Q: Which surface does the binder cover on this target, a DUF3010 family protein from Thaumasiovibrio?

The target sequence, possibly one domain of the protein, is MKICAVEIKNHEAIVVLASMEQGMMAIHDCRVTAISIPVTHTSEDLEIFQTKFAKLMEDYQVENVVIGERISKGKLAAPGLSFKLEAAIQLITALNVNVLSFEDRKASLKRNPLKMKAKDVGLKPFQEDTFTTAFAFLNMK

The starting minibinder, 75 residues long, is QVYEYDIPALVNGKTYPLRIVFDDASPDGPIFVYASANSSAGPRRISSPSLSAEEEREILEAAREFVRKVRERLQ

This is the structural model for those sequences.
Amino acid sequence: MKICAVEIKNHEAIVVLASMEQGMMAIHDCRVTAISIPVTHTSEDLEIFQTKFAKLMEDYQVENVVIGERISKGKLAAPGLSFKLEAAIQLITALNVNVLSFEDRKASLKRNPLKMKAKDVGLKPFQEDTFTTAFAFLNMK
Amino acid sequence: QVYEYDIPALVNGKTYPLRIVFDDASPDGPIFVYASANSSAGPRRISSPSLSAEEEREILEAAREFVRKVRERLQ
């Protein structure tokens, strides 16, 4: 299964393309590490973001997307824009979009601990959370 | 201990340099593969818009065969 894992931080969707088969996790090259939206955004900017994300998935022949959960309420909640970007991705009808809950991420990593860091597998340090999300999701059955 | 291997995958007359990484503390854990940046032939990607699904599969199958041999030696 080839996936795009996504962690939404600030004004960016940070991406990792990965697949797993028979205990081998492949970290696929991608032409970008993130897709962003302007700090001051309009509805047109959301449409552009959605179109860019959809084009990226089409070009790399990815149908499965996993987005890491963020806190939605309280003092530590992610900004509202984070959930606008999630919704923009979820509305792409060609994609199968899953949100990886905190509970499922924790359970998956308990069953299969991640012993490698993003830098150990050719990824940037800021992709660490996205790499972990990809690993946790790909190990779920 | 972390182990790293550089291997070539030969697909359609082209060489795709791969790096394979694993930790011997987890002999049953996943083995990681990605495109090697240190190839003298320059970087070749294991995914791009110009690679067919079949070519991508063949590149990864070469890595999977090498991983199988590594695991046999670790067992």

A: It covers a strand edge and a neighbouring hydrophobic patch. The binder's third strand pairs with the target's backbone at Gly23, Met25 and Ile27, and binder Phe32 sits among target Met25, Leu114, Met116, Val121, Phe131 and Phe135. The binder's helix lies over target Met24, while a long loop reaches toward target Lys2, His28 and Tyr60. All structures and binding effects here come from computation, with none measured.

Q: Each step modifies the incumbent, the best design so far. What happens with binder phenylalanine 32 to isoleucine plus leucine 60 to arginine?

A: The pair is predicted to be severely damaging. Phe32 fills the hydrophobic patch and Leu60, on the helix, rests against target Ala26, but the variant has no reliable placement. A smaller, branched side chain may fill the patch poorly, though neither mutation is isolated here.

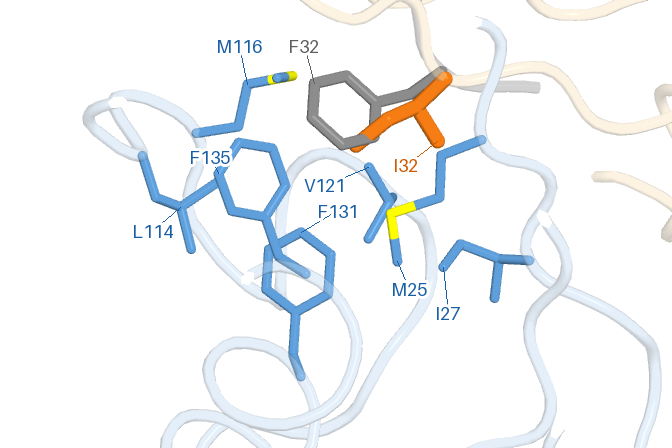
Phenylalanine 32 to isoleucine near target Met25, Met116 and Phe131, with the old side chain gray, the new one orange and target residues blue. The close-ups each come from a single predicted structure, whose polar contacts are dashed; the description keeps to bonds found in a majority of the models.

Q: And the loop mutations proline 30 to tryptophan and serine 48 to leucine?

A: They score far below the incumbent. Pro30 leans on target Phe135, and Ser48 only grazes target Asp59 and Tyr60. Both replacements add bulk, and losing proline loosens the backbone, but with no dependable model of the complex the cause stays open.

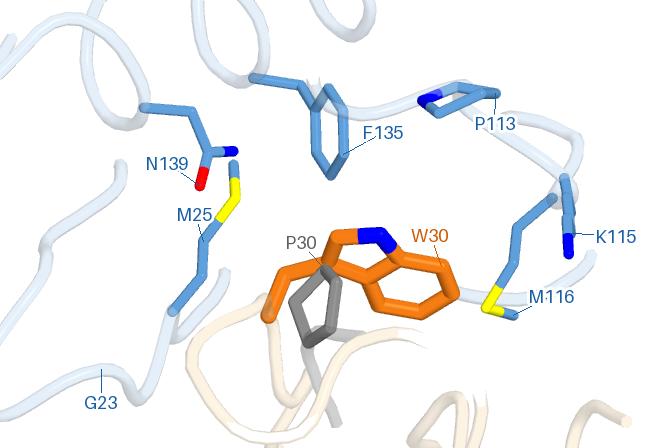
Proline 30 to tryptophan, with target Met25, Met116 and Phe135.

Q: What about phenylalanine 22 to tyrosine with arginine 64 to lysine?

A: The calculation strongly disfavors them and finds no convincing arrangement. Phe22, on the second strand, skims target Met116. Arg64, on the helix, forms a salt bridge with target Glu21 and lies against Met24. Lysine keeps the charge but offers fewer hydrogen bonds, while tyrosine adds a hydroxyl that may be awkward to bury.

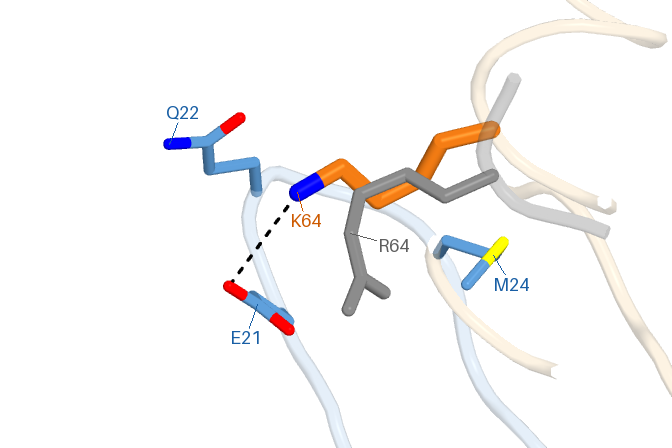
Arginine 64 to lysine, with target Glu21, Gln22 and Met24.

Q: How does valine 67 to phenylalanine fare?

A: It is predicted to be very harmful. This helix valine only brushes target Met24, yet the variant cannot be placed with confidence. The ring may crowd the interface or the binder's own core.

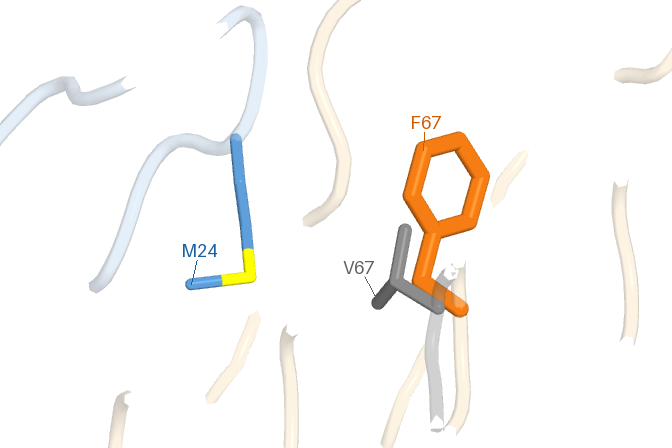
Valine 67 to phenylalanine, beside target Met24.

Q: What follows from phenylalanine 22 to leucine and isoleucine 31 to methionine?

A: This variant scores well below the incumbent. Leu22 grazes target Met116 much as Phe22 does. However, Ile31 makes backbone hydrogen bonds to target Gly23 and Met25, whereas Met31 holds no lasting contact, and binder Ala63 leaves target Met24. Beta-branched residues suit strands, so losing one may loosen the pairing.

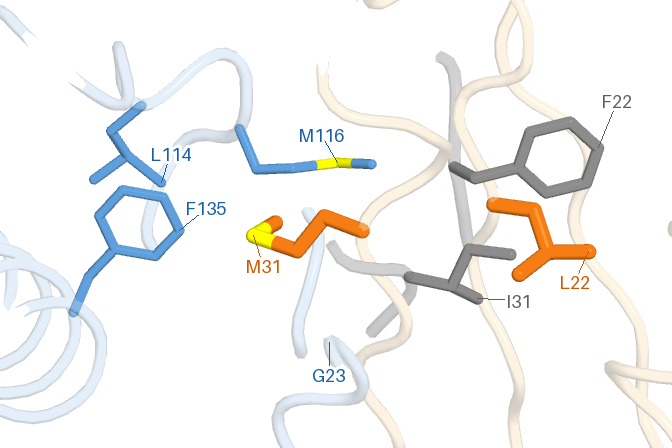
Isoleucine 31 to methionine and phenylalanine 22 to leucine, with target Gly23, Leu114, Met116 and Phe135.

Q: And glutamate 4 to valine?

A: On this incumbent it is predicted to be heavily damaging. Glu4, on the first strand, has no persistent contact with the target, so the contacts do not explain why the variant lacks a credible placement.

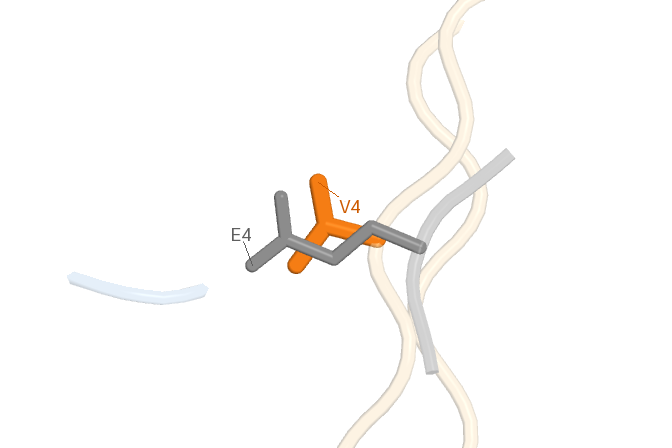
Glutamate 4 to valine, with no target residue close enough to be drawn.

Q: What of alanine 35 to leucine alongside arginine 64 to glutamine?

A: These are strongly disfavored, and the modelled complex becomes uncertain. Ala35, on the pairing strand, lightly touches target Asp29, where leucine might be too bulky. Neutral glutamine also cannot reproduce Arg64's salt bridge to target Glu21.

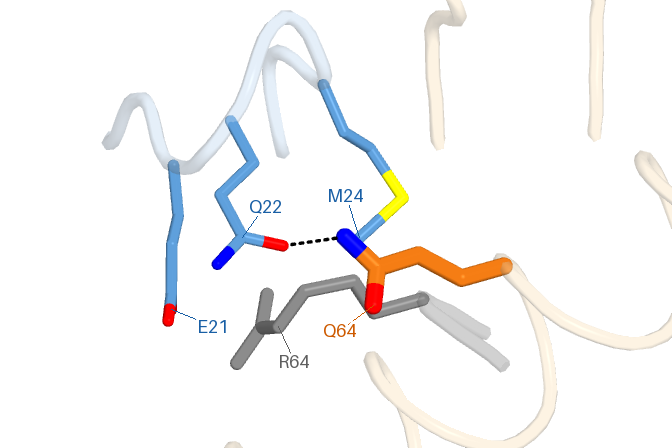
Arginine 64 to glutamine, with target Glu21, Gln22 and Met24.

Q: How do proline 30 to isoleucine and isoleucine 46 to lysine compare?

A: They score below the incumbent. Ile30 keeps proline's contact with target Phe135 and adds Asn112. But Ile46, in the long loop, rests on target His28, while Lys46 merely skims Arg31, a like charge. Binder Ser47 loses target Lys2 and His28, and binder Val33 loses Ala26, suggesting that this side of the interface loosens.

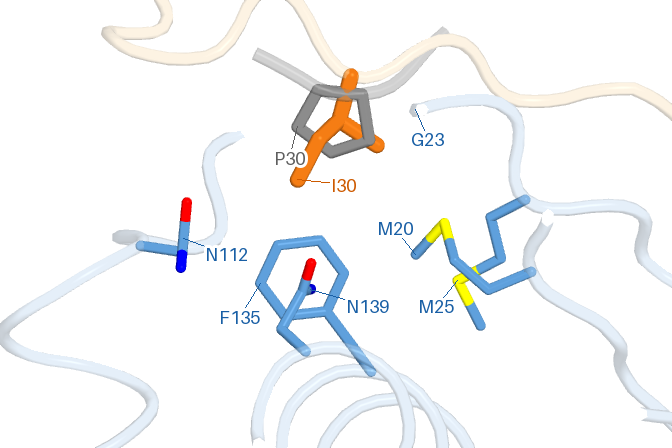
Proline 30 to isoleucine, with target Met25, Asn112 and Phe135.

Q: What does serine 47 to aspartate do?

A: It is predicted to do great harm. Ser47 hydrogen-bonds to target Lys2 and touches His28, and the variant has no trustworthy placement. Aspartate could pair with lysine in principle, but burying a charge near target Asp29 may cost more than it returns.

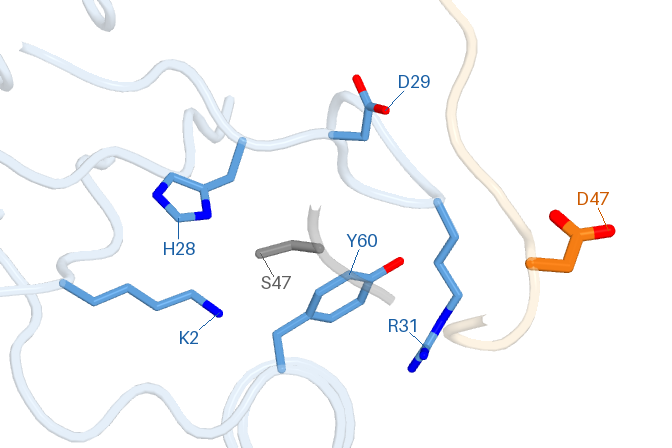
Serine 47 to aspartate, laid onto the earlier design's pose, with target Lys2, His28 and Asp29.

Q: And phenylalanine 32 to leucine with arginine 71 to tyrosine?

A: The result falls far below the incumbent, with no well-defined complex. Leucine is hydrophobic but lacks the flat ring that Phe32 sets against target Phe131 and Phe135. Arg71, on the helix, only skirts target Gln22 and Gly23, although its replacement may contribute.

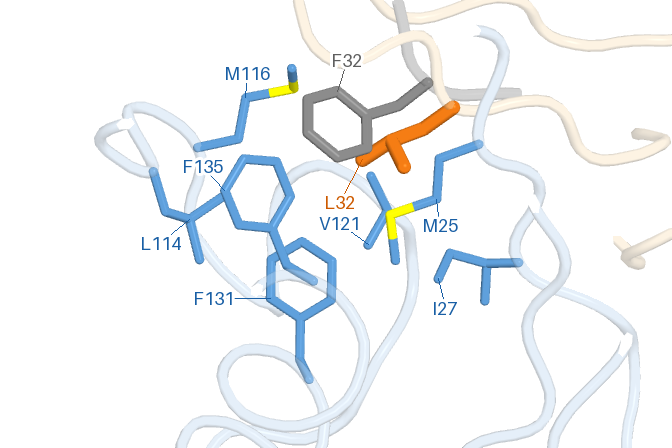
Phenylalanine 32 to leucine, with target Met25, Phe131 and Phe135.

Q: What about phenylalanine 32 to serine and isoleucine 46 to phenylalanine?

A: Together they are predicted to be highly damaging. No reliable arrangement emerges. Small, polar serine would probably leave the hydrophobic patch unfilled, and a ring at 46 may not fit where isoleucine meets target His28.

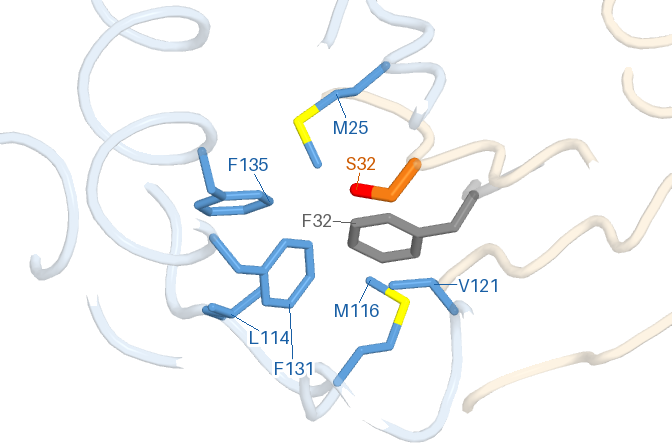
Phenylalanine 32 to serine, with target Met25, Met116 and Phe131.

Q: What happens with valine 33 to tyrosine and tyrosine 34 to arginine?

A: The pair is predicted to be advantageous and becomes the incumbent. On the pairing strand, Tyr33 keeps valine's backbone bonds to target Met25 and Ile27 and its contacts with Met24 and Ala26, while adding packing against Met25. Tyr34 lay against target Val121 and Gly122; Arg34 instead runs along Ile27, forms a salt bridge with Asp29 and hydrogen-bonds to Gly122's backbone. Its long stem and charged tip plausibly suit this mixed surface, though the credit is shared.

Elsewhere, binder Ala37 gains a backbone hydrogen bond to target Asp29, and binder Val21 and Glu4 approach Asp120. Binder Arg45, Ile46 and Ser47 lose their respective contacts with target Asp29, His28 and Lys2.

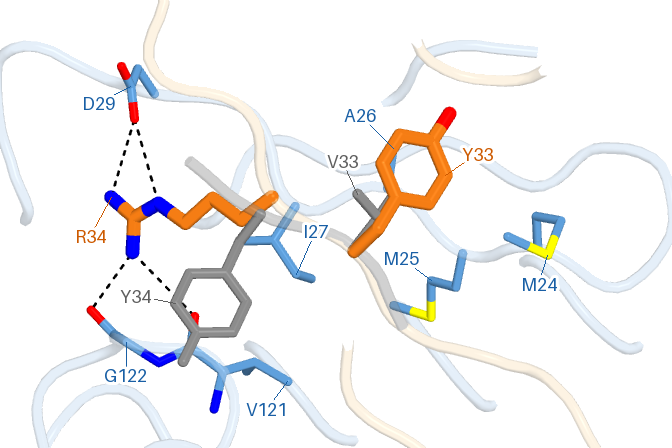
Valine 33 to tyrosine and tyrosine 34 to arginine, with target Met25, Ile27, Asp29 and Gly122.

Q: How does leucine 60 to arginine fare by itself?

A: It is predicted to be helpful and is carried forward. Leu60 now lies against target Glu21 and Met24, and arginine keeps both contacts. Its positive charge may complement Glu21, although no salt bridge appears. Binder Asp23 gains a salt bridge to target Lys115, and binder Ser50 a hydrogen bond to Lys2. This points toward Ile32 as the problem in the first step, though the background differs.

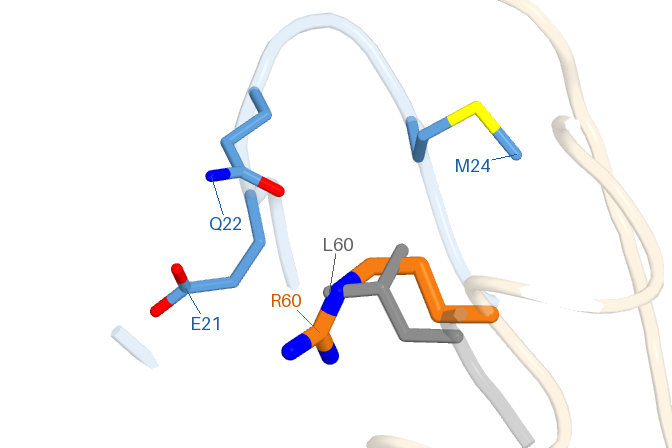
Leucine 60 to arginine, with target Glu21, Gln22 and Met24.

Q: And glutamate 4 to asparagine with isoleucine 31 to alanine?

A: The calculation disfavors them by a wide margin. Asn4 removes a like charge beside target Asp120 and retains only a glancing contact. Ala31 still touches target Met24 and bonds to Met25's backbone, but loses the bond to Gly23. The links from binder Asp23 to target Lys115 and binder Ala37 to target Asp29 also go. Again, the pairing may need a branched residue at 31.

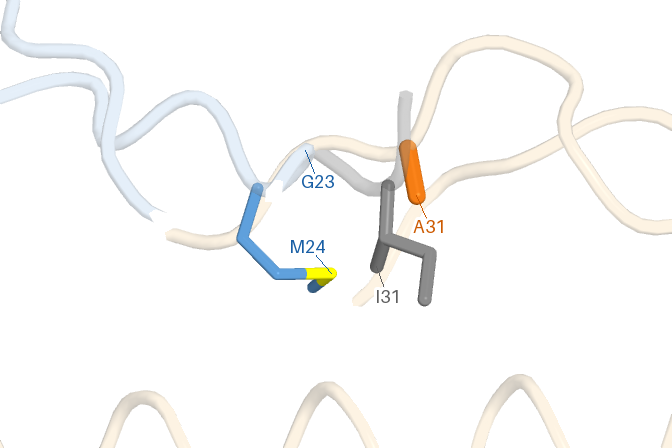
Isoleucine 31 to alanine, with target Gly23 and Met24.

Q: What does phenylalanine 32 to histidine do?

A: It scores far below the incumbent, and the binder's position becomes uncertain. This mutation isolates position 32. Histidine is aromatic but smaller and polar, so the patch around target Met116, Phe131 and Phe135 seems to need a ring that is also hydrophobic.

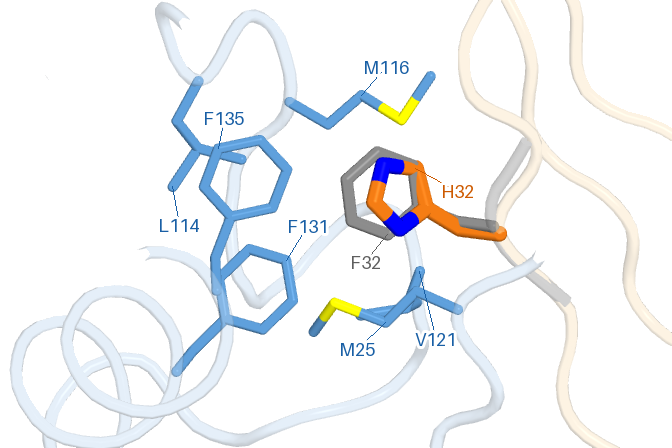
Phenylalanine 32 to histidine, with target Met116, Phe131 and Phe135.

Q: What about valine 21 to isoleucine plus arginine 64 to methionine?

A: Substantial harm is predicted. On the second strand, Ile21 keeps valine's contacts with target Met116 and Val121 but drops Asp120. Met64 still lies against target Gln22 and Met24, yet lacks the hydrogen bonds Arg64 now makes to Gln22, which may matter. Binder Ser26 gains a bond to target Lys115, while binder Ser50 loses its bond to Lys2.

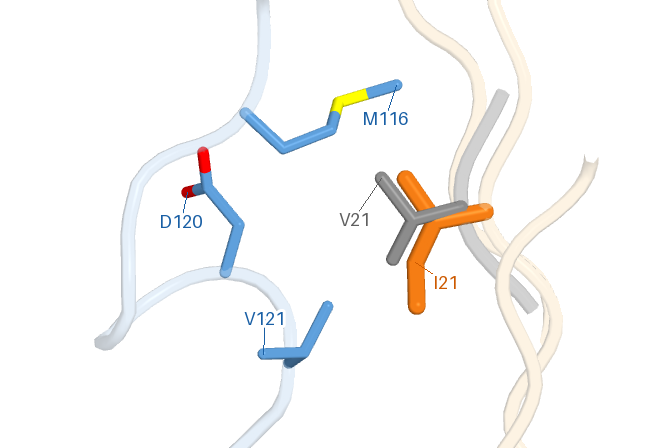
Valine 21 to isoleucine, with target Met116, Asp120 and Val121.

Q: And valine 2 to isoleucine with glutamate 4 to valine?

A: The calculation favors this pair, making it the incumbent. On the first strand, the larger Ile2 extends valine's contact with target Met116 to Lys115. Val4 only brushes target Asp120, removing a likely repulsion. Binder Arg19 gains contact with target Val121, while binder Asp23 loses its salt bridge to Lys115. Val4 alone was predicted to be damaging earlier, so its effect apparently depends on context, or Ile2 outweighs it.

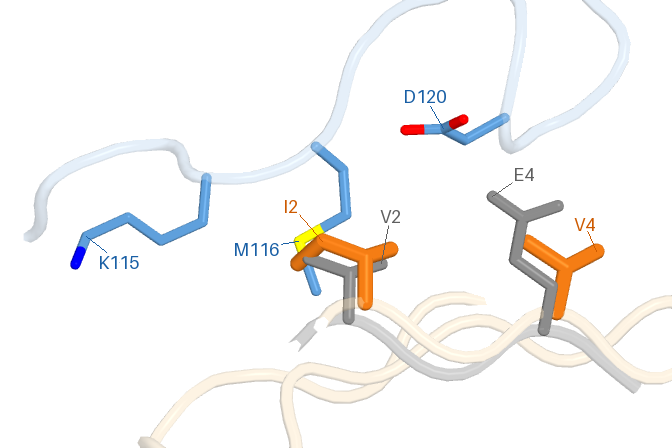
Valine 2 to isoleucine and glutamate 4 to valine, with target Lys115, Met116 and Asp120.

Q: How do alanine 35 to arginine and serine 50 to isoleucine fare?

A: They are predicted to be harmful. Arg35, like alanine, only grazes target Ile27 and Asp29. In the long loop, Ile50 trades serine's hydrogen bond to target Lys2 for contact with Tyr60, which binder Pro49 loses. Binder Ala37's bond to target Asp29 also disappears, so the new packing may not repay the lost polar contacts.

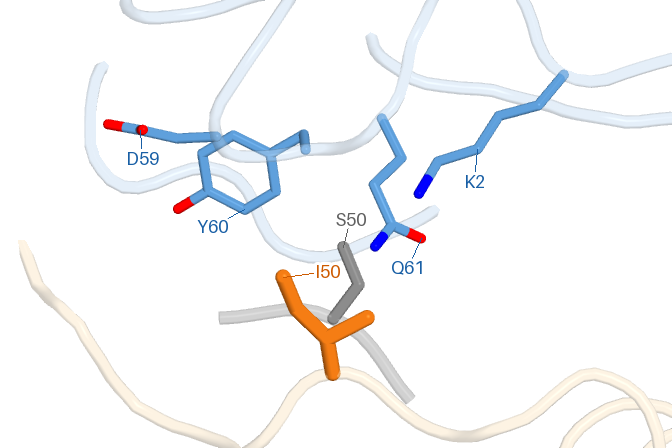
Serine 50 to isoleucine, with target Lys2, Asp59 and Tyr60.

Q: And serine 50 to aspartate?

A: It scores below the incumbent. Ser50's hydrogen bond to target Lys2 goes, and Asp50 finds no stable partner. Nearby target Asp59 may repel it, and a small neutral hydroxyl seems to suit this spot better.

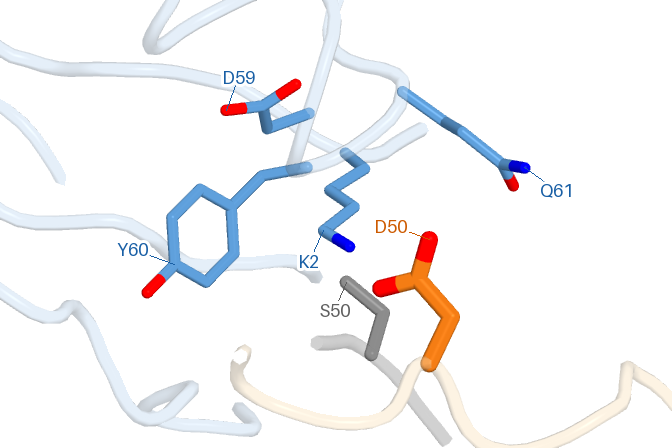
Serine 50 to aspartate, with target Lys2, Asp59 and Tyr60.

Q: Which design comes out best overall?

A: The one carrying Ile2, Val4, Tyr33, Arg34 and Arg60. It scores far above the start, with a confidently predicted interface.

Its sequence is QIYVYDIPALVNGKTYPLRIVFDDASPDGPIFYRASANSSAGPRRISSPSLSAEEEREIREAAREFVRKVRERLQ

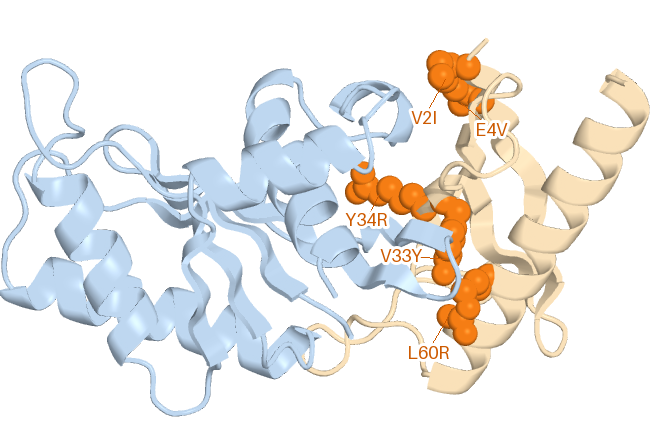
The whole final complex, with the target pale blue, the binder pale orange and side chains that differ from the start as orange spheres.

Q: What does this target want from a binder?

A: The predictions favor a strand paired with target Gly23, Met25 and Ile27, carrying branched Ile31 and a hydrophobic ring, Phe32, in the adjoining patch. They favor Tyr33 together with Arg34, covering target Met24 to Ile27 and answering Asp29's charge. Around that core they favor hydrophobic binder residues at 2 and 21 against target Met116, arginines at 60 and 64 near target Glu21, Gln22 and Met24, and Ser50 facing target Lys2.

They disfavor smaller or polar residues at binder position 32, aspartate at 47 or 50, and a bulky ring at 67. Replacing Ile31 or Arg64 also looks risky, although that evidence comes only from paired mutations.